# Fitting a helical minibinder to a flavodoxin-like domain

How can a few helices cover a surface where oily side chains lie among charged ones? Burying a methionine or phenylalanine is generally favorable, but a neighboring arginine or aspartate needs a polar partner to replace any water it loses. This is the problem posed by a site on the flavodoxin-like domain-containing protein of Candidatus Bathyarchaeota archaeon. All structures and outcomes here are computed; none comes from a measurement.

Target sequence: MQYAKCGGYLVSKTLVAFASKGGASKEAAKIIADELKSKHCLEVDVVDLRKDKKKLSNIDQYNYVVVGSGVRSGKVYDEALDFLKKDFANKKLAFFVCSGDAGDPEKYEEARTKYVNNVLANYPNLTTVDTEAFGGRQKMLGRTVFDNFNPTKISGWAENLGNKLLV

Starting binder, 84 residues: MSKELRKEIIEIFKKYLKENKGKVKSDEDIDEMLVDVAAELAERNGISKSEAAELFAEVIEDDPDFKGFMAEIIEFIKKAFEKN

The predicted pose of the binder on its target:
């Protein structure tokens, strides 16, 4: 299959799978997917792990997988944690989290440790090509009460990630 | 355990609804009041404001009476705008 924008070559298939309730990691997943499609000529499927479980019974078709999650009650969503139990041995894997604490420069390292490093430590057989923690949005009664979501940081990370995936 | 936290959240929210009676003139005022609720919840529980907002959403969304609580908040907001 060929894409005119990408010079007509076959491209590797990428999955961006996310778990979101407040919308921040959903939006982050869309930014990452758009960057990988437009600047790296990748074919990208975006899947909501909380809503579309049936679409992910088999991930063999994907060479590259990006897993993302928001945080609720100080924890990465179970849907993302369950998905990380799959076999990624023949795939390139990246992981990201969206959390309001990760968007605060004074709390970034703590948030990174808590939501990325400590989480991945529970999966000793996983190897990732990259990880990151982004800011988030939190809503109360449909109104945004905290917003340190940074689209520029996300798109920049995705551009670098695309370079790492294609090596 | 969520019952005790739900009671605390409702108590804090009612406090700020009372303090802001007649003062809410815009959506921004509503947003500022909600941020104040999150800040007080955070202070009382020794957690960050981001964590408090997450906790509020979890407790309120899991509350069997969530619709009733939302209706009270929506009615307060409507009255605040009508008086201003």

Initially, binder helix 2 lies against target M140, R143 and V145. Helix 3 runs from target G100 past Q138 to R72, while helices 1 and 4 reach target L141. Each mutant is made from, and compared with, the best design so far, called the parent. Mutations are always in the binder.

## Helices 2 and 3 along the target's strands

What does D27W do to the predicted strength of the complex?

Result: It weakens it. Binder D27 rests against target R143 and forms a salt bridge with it, whereas the mutant cannot be placed reliably on the target. Tryptophan can stack on arginine, but here it apparently fails to replace the charge pair. D27 stays.

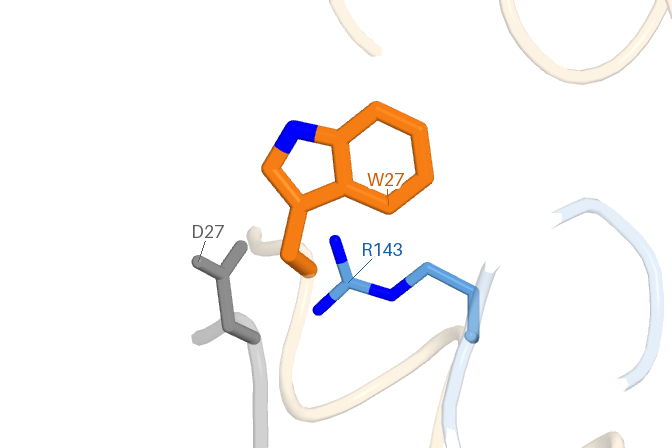
D27W beside target R143, with the old side chain gray, the new one orange and the target's residues blue. Dashes in these pictures mark polar contacts in a single prediction; the text goes by what most predictions agree on, which may be fewer bonds.

What is the expected binding outcome of V35R/A53L/E54G?

Result: Binding is probably about the same. R35 only grazes target V145, L53 trades target Q138 and M140 for F146, and G54 gives up the glutamate's packing against target V71 and Q138. Elsewhere, helix 3 gains contacts while helices 1 and 2 lose some, so the effects may cancel. The parent is kept.

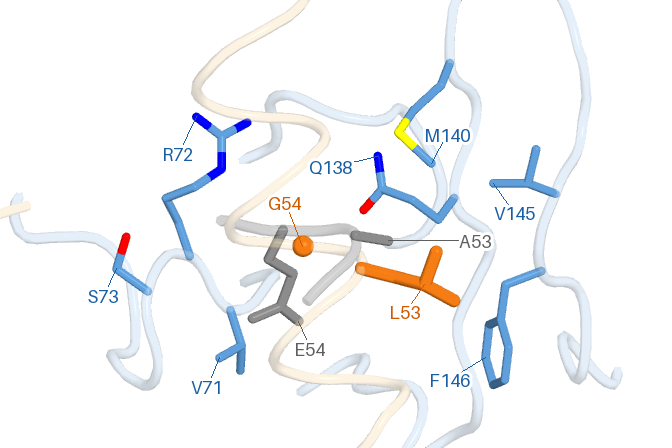
A53L and E54G with target V71, R72, Q138, M140 and F146.

Could A38G cost the binder some of its grip?

Result: Yes, the modelled grip loosens. Binder A38 only brushes target M140, yet the mutant has no dependable binding arrangement. So slight a contact explains little; glycine's flexibility may instead destabilize helix 2. A38 stays.

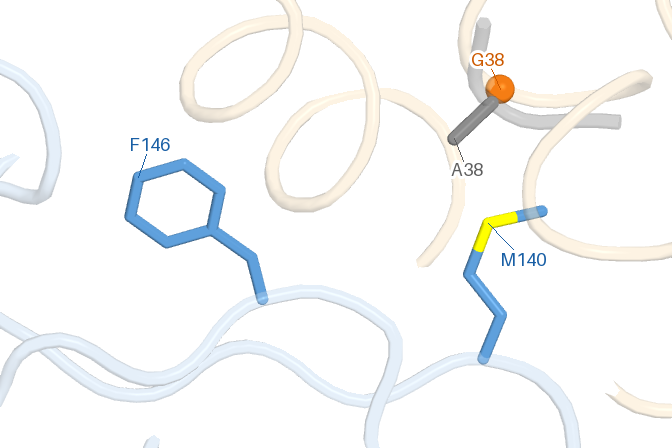
A38G near target M140 and F146.

Relative to the parent, is L34F predicted to bind more tightly or more loosely?

Result: More loosely. Binder L34 lies against target R143, and with phenylalanine no convincing complex emerges. The rigid ring may be too bulky for the space between helix and strand, and leucine is retained.

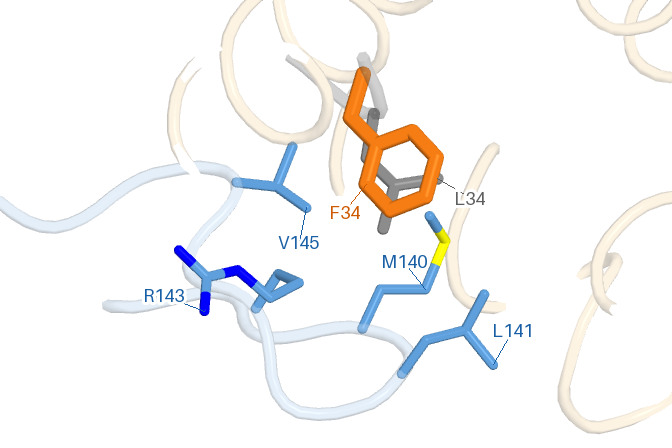
L34F among target M140, L141, R143 and V145.

## The face of helix 3

What does E54D do to the computed strength of the complex?

Result: It strengthens it greatly. Binder E54 leans on target V71 and Q138, while D54, shorter by a methylene, hydrogen-bonds to Q138. Binder A57 and I60 also settle onto the target, although F13, D27 and V37 lose packing. Since the charge is unchanged, the shorter reach plausibly lets helix 3 sit better. This mutant becomes the parent.

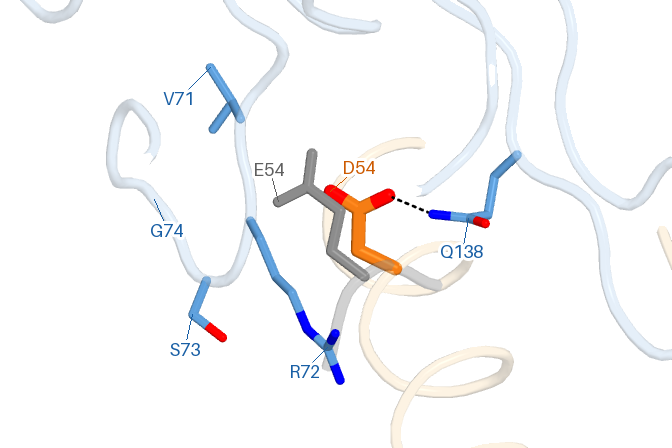
E54D with target V71, R72, S73, G74 and Q138.

What binding outcome is expected from S50Y?

Result: Binding is probably much improved. Binder S50 touches target G100 and F146 and hydrogen-bonds to the G100 backbone. Y50 keeps that packing, extends over target D101, D104, K107 and Q138, and hydrogen-bonds to D104 instead. A broad ring with a polar tip seems well suited to this mixed patch, even though binder D54 loses its bond to target Q138. S50Y joins E54D in the parent.

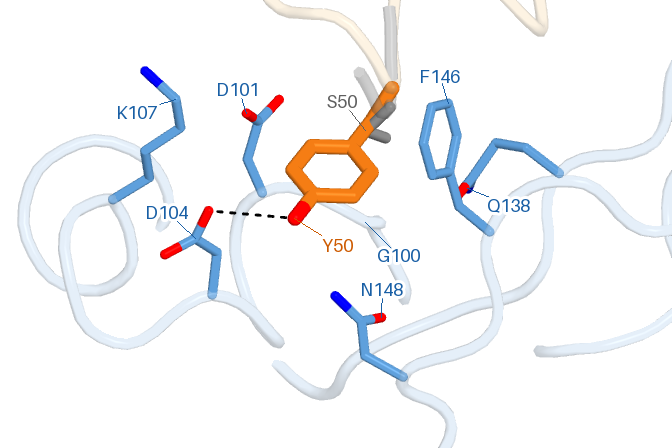
S50Y with target G100, D101, D104, K107, Q138 and F146.

Could F56Y/A57L/D62F cost the binder some of its hold?

Result: Yes, the predicted hold slackens. Y56 keeps target M140 but exchanges L141 for V145. L57 presses on target Q138, K139 and M140, where alanine made little contact, and F62 forfeits the salt bridges to target K21 and R72. No single mutation can be blamed, and none is carried forward.

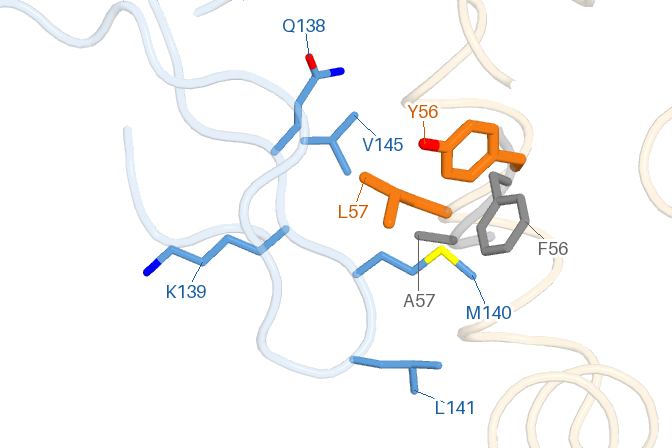
F56Y and A57L with target Q138, K139, M140, L141 and V145.

## Position 34 and the start of helix 3

Is L34I modelled as a tighter or a looser binder than the parent?

Result: Looser. In this parent, L34 meets target M140, R143 and V145. Isoleucine keeps these and adds target L141, so the contacts do not explain the decline. Branching next to the backbone may suit the helix less well. L34 stays.

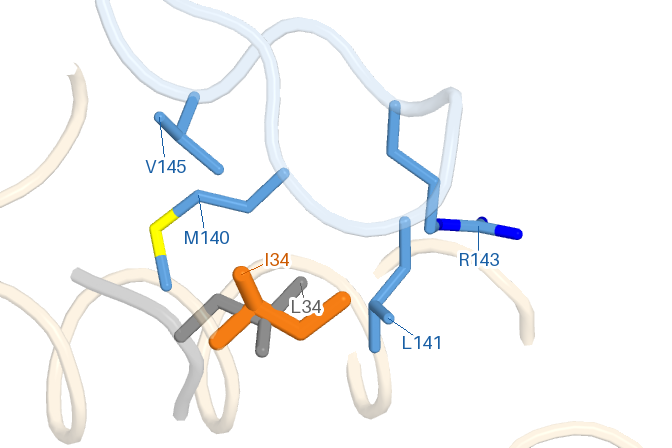
L34I among target M140, L141, R143 and V145.

What does Y50K do to the predicted strength of the complex?

Result: It weakens it severely. The tyrosine's broad packing and hydrogen bond to target D104 give way to a complex with no trustworthy geometry. Lysine might seem a natural partner for target D101 and D104, but charge apparently cannot substitute for the ring and its hydroxyl. Y50 stays.

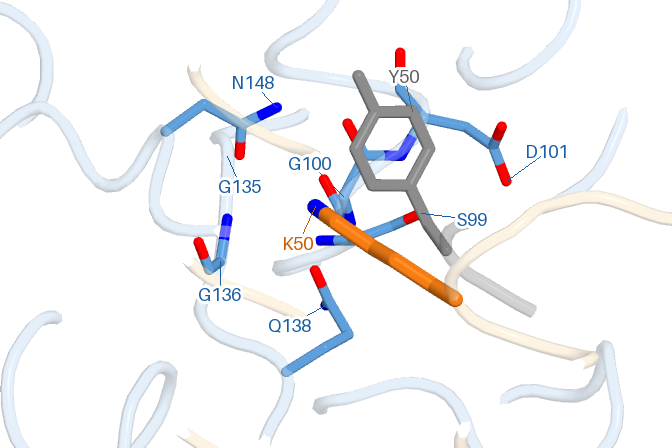
Y50K laid onto the parent's pose, near target G100, D101, Q138 and N148.

What is the expected effect of K49Y on binding?

Result: Probably little change. Both side chains rest on target F146, and tyrosine adds a hydrogen bond to the backbone of target V145. Gains at binder D54 and A57 come with losses at F13, D27 and L34, which may offset them. The parent keeps K49.

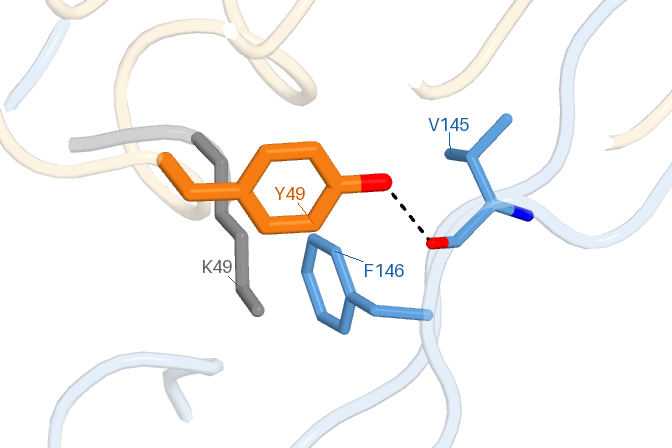
K49Y beside target V145 and F146.

Could L34V cost the binder some of its grip?

Result: Yes, the computed grip loosens sharply. Valine still touches target M140 and V145 but no longer reaches R143. With phenylalanine and isoleucine also faring worse, the position seems to need leucine's particular length and shape as well as its hydrophobicity. L34 is retained.

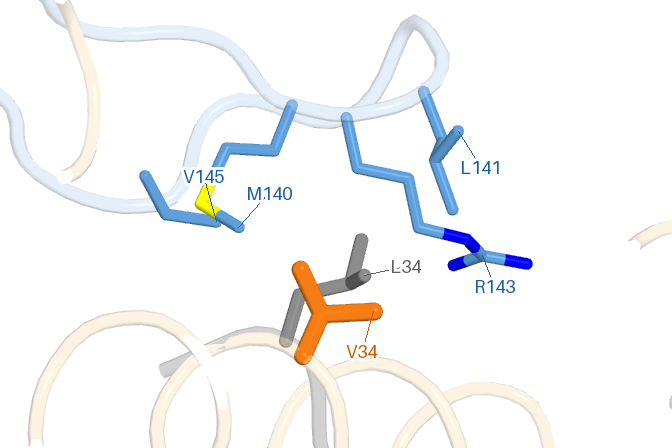
L34V among target M140, L141, R143 and V145.

## Helices 2 and 3 at the target's charged patches

Is D62Y predicted to bind more tightly or more loosely than the parent?

Result: Neither; predicted affinity is about level. Binder D62 forms salt bridges with target K21 and R72, while Y62 simply lies against K21. Either the new packing compensates or these charge pairs contribute little. D62 stays.

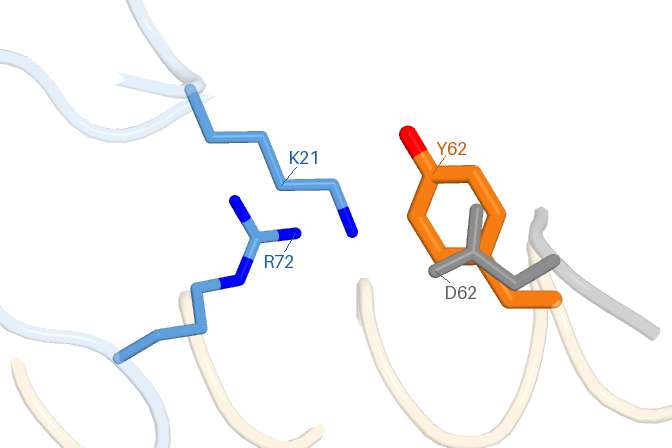
D62Y beside target K21 and R72.

What does Y50M/A53T/E58M do to the modelled strength of the complex?

Result: It weakens it greatly. M50 retains target G100, Q138 and F146 but loses D101, D104 and K107. T53 swaps target F146 for V145, and M58 surrenders the salt bridge to target R72 and the hydrogen bond to S73. New contacts from binder D54 and E61 apparently cannot compensate. Losing the tyrosine is a plausible cause, given Y50K, but this mutant does not isolate it. The parent stands.

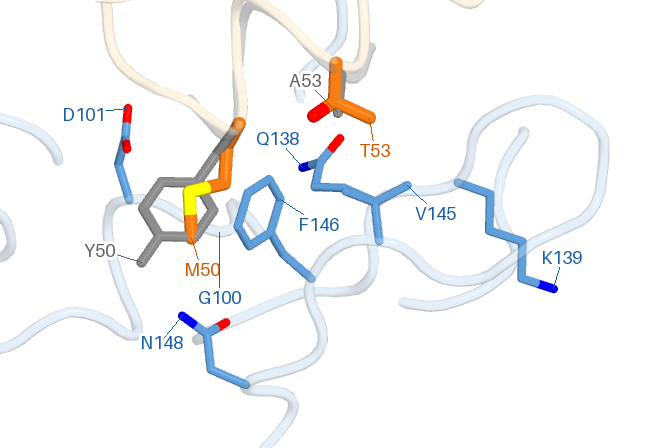
Y50M and A53T with target G100, D101, Q138, V145 and F146.

What is the expected binding outcome of I30Q?

Result: Binding is probably much diminished. Binder I30 sits against target R143, which glutamine scarcely reaches. Binder L34, V35 and V37 also lose contacts, while helix 3 gains some. Isoleucine may seat helix 2 by supporting the hydrocarbon portion of the arginine. I30 stays.

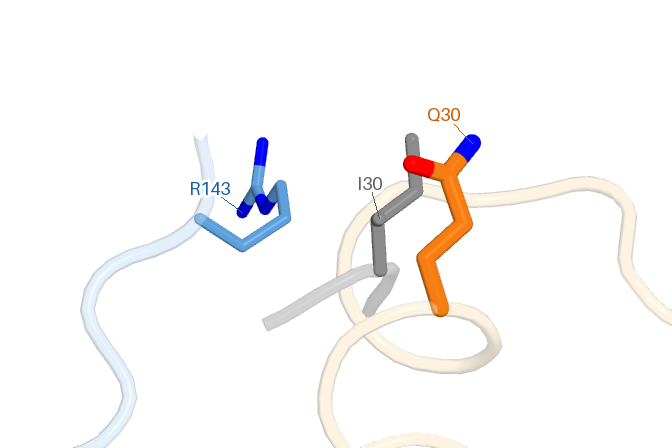
I30Q beside target R143.

## The target's stretch from M140 to F146

Could K49S cost the binder some of its hold?

Result: Yes, the predicted hold weakens. Serine touches target F146 just as lysine does, so the contacts alone give no reason. Since tyrosine is tolerated, a larger side chain may cover that ring better. K49 stays.

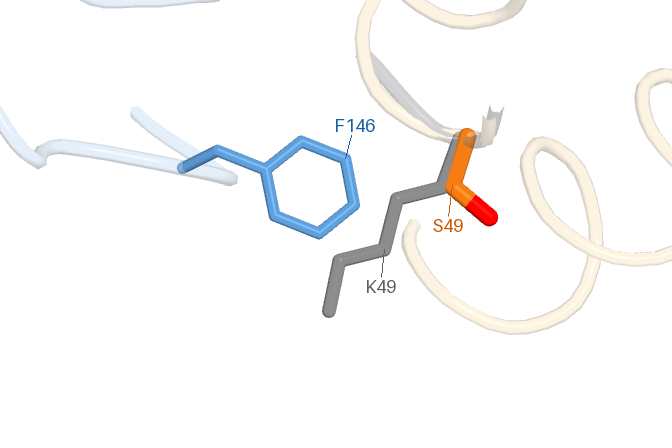
K49S beside target F146.

Relative to the parent, is V24I/V35R/E61D predicted to be a tighter or a looser binder?

Result: Tighter. Binder position 24, in a loop, has no lasting target contact before or after. R35 keeps valine's packing on target F146 and adds a hydrogen bond to the V145 backbone. D61 preserves glutamate's bond to the backbone of target L141, adds another to that of G142, and nestles against M140 and L141. Binder L34 and L55 gain packing, while E58 loses its salt bridge to target R72.

The added backbone bonds may explain the gain, but the credit cannot be divided, and V35R also appears in an earlier, neutral combination. All three mutations are carried forward.

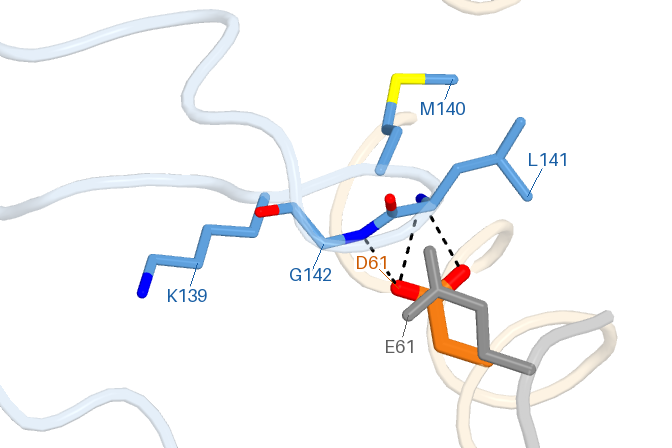
E61D with target K139, M140, L141 and G142.

## The whole interface

The best design carries V24I/V35R/S50Y/E54D/E61D. It is predicted to bind far better than the starting design, and its interface is modelled with confidence.

Final sequence: MSKELRKEIIEIFKKYLKENKGKIKSDEDIDEMLRDVAAELAERNGISKYEAADLFAEVIDDDPDFKGFMAEIIEFIKKAFEKN

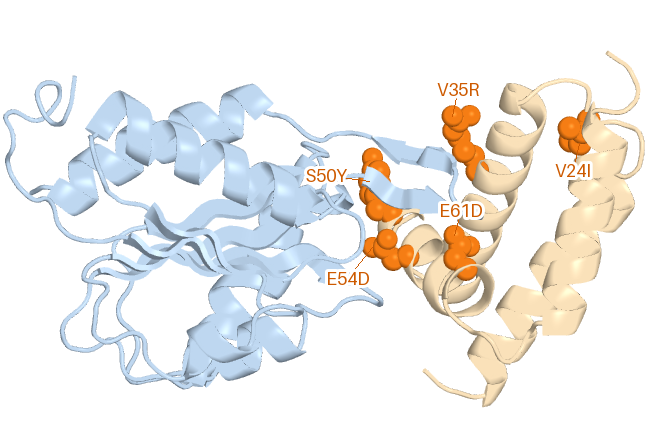
The whole final complex, with the target pale blue, the binder pale orange and the side chains that differ from the start as orange spheres.

On binder helix 3, the predictions favor tyrosine at 50, spanning target G100, Q138 and F146 and bonding to D104, and a short acid, aspartate, at 54. Binder position 49 accepts lysine or tyrosine against target F146, while 62 tolerates trading its charge for tyrosine.

On helix 2, they favor surrounding target R143 with aspartate at 27, hydrophobic isoleucine at 30 and leucine at 34. Binder R35 and D61, which bond to the target's backbone, are supported only as a set with I24.

The predictions argue against tryptophan at 27, glutamine at 30, an aromatic or β-branched replacement at 34, glycine at 38, serine at 49 and giving up the tyrosine at 50. Overall, this target appears to want side chains of closely matched length and shape, which cover its nonpolar surface while bringing polar groups within reach of their partners.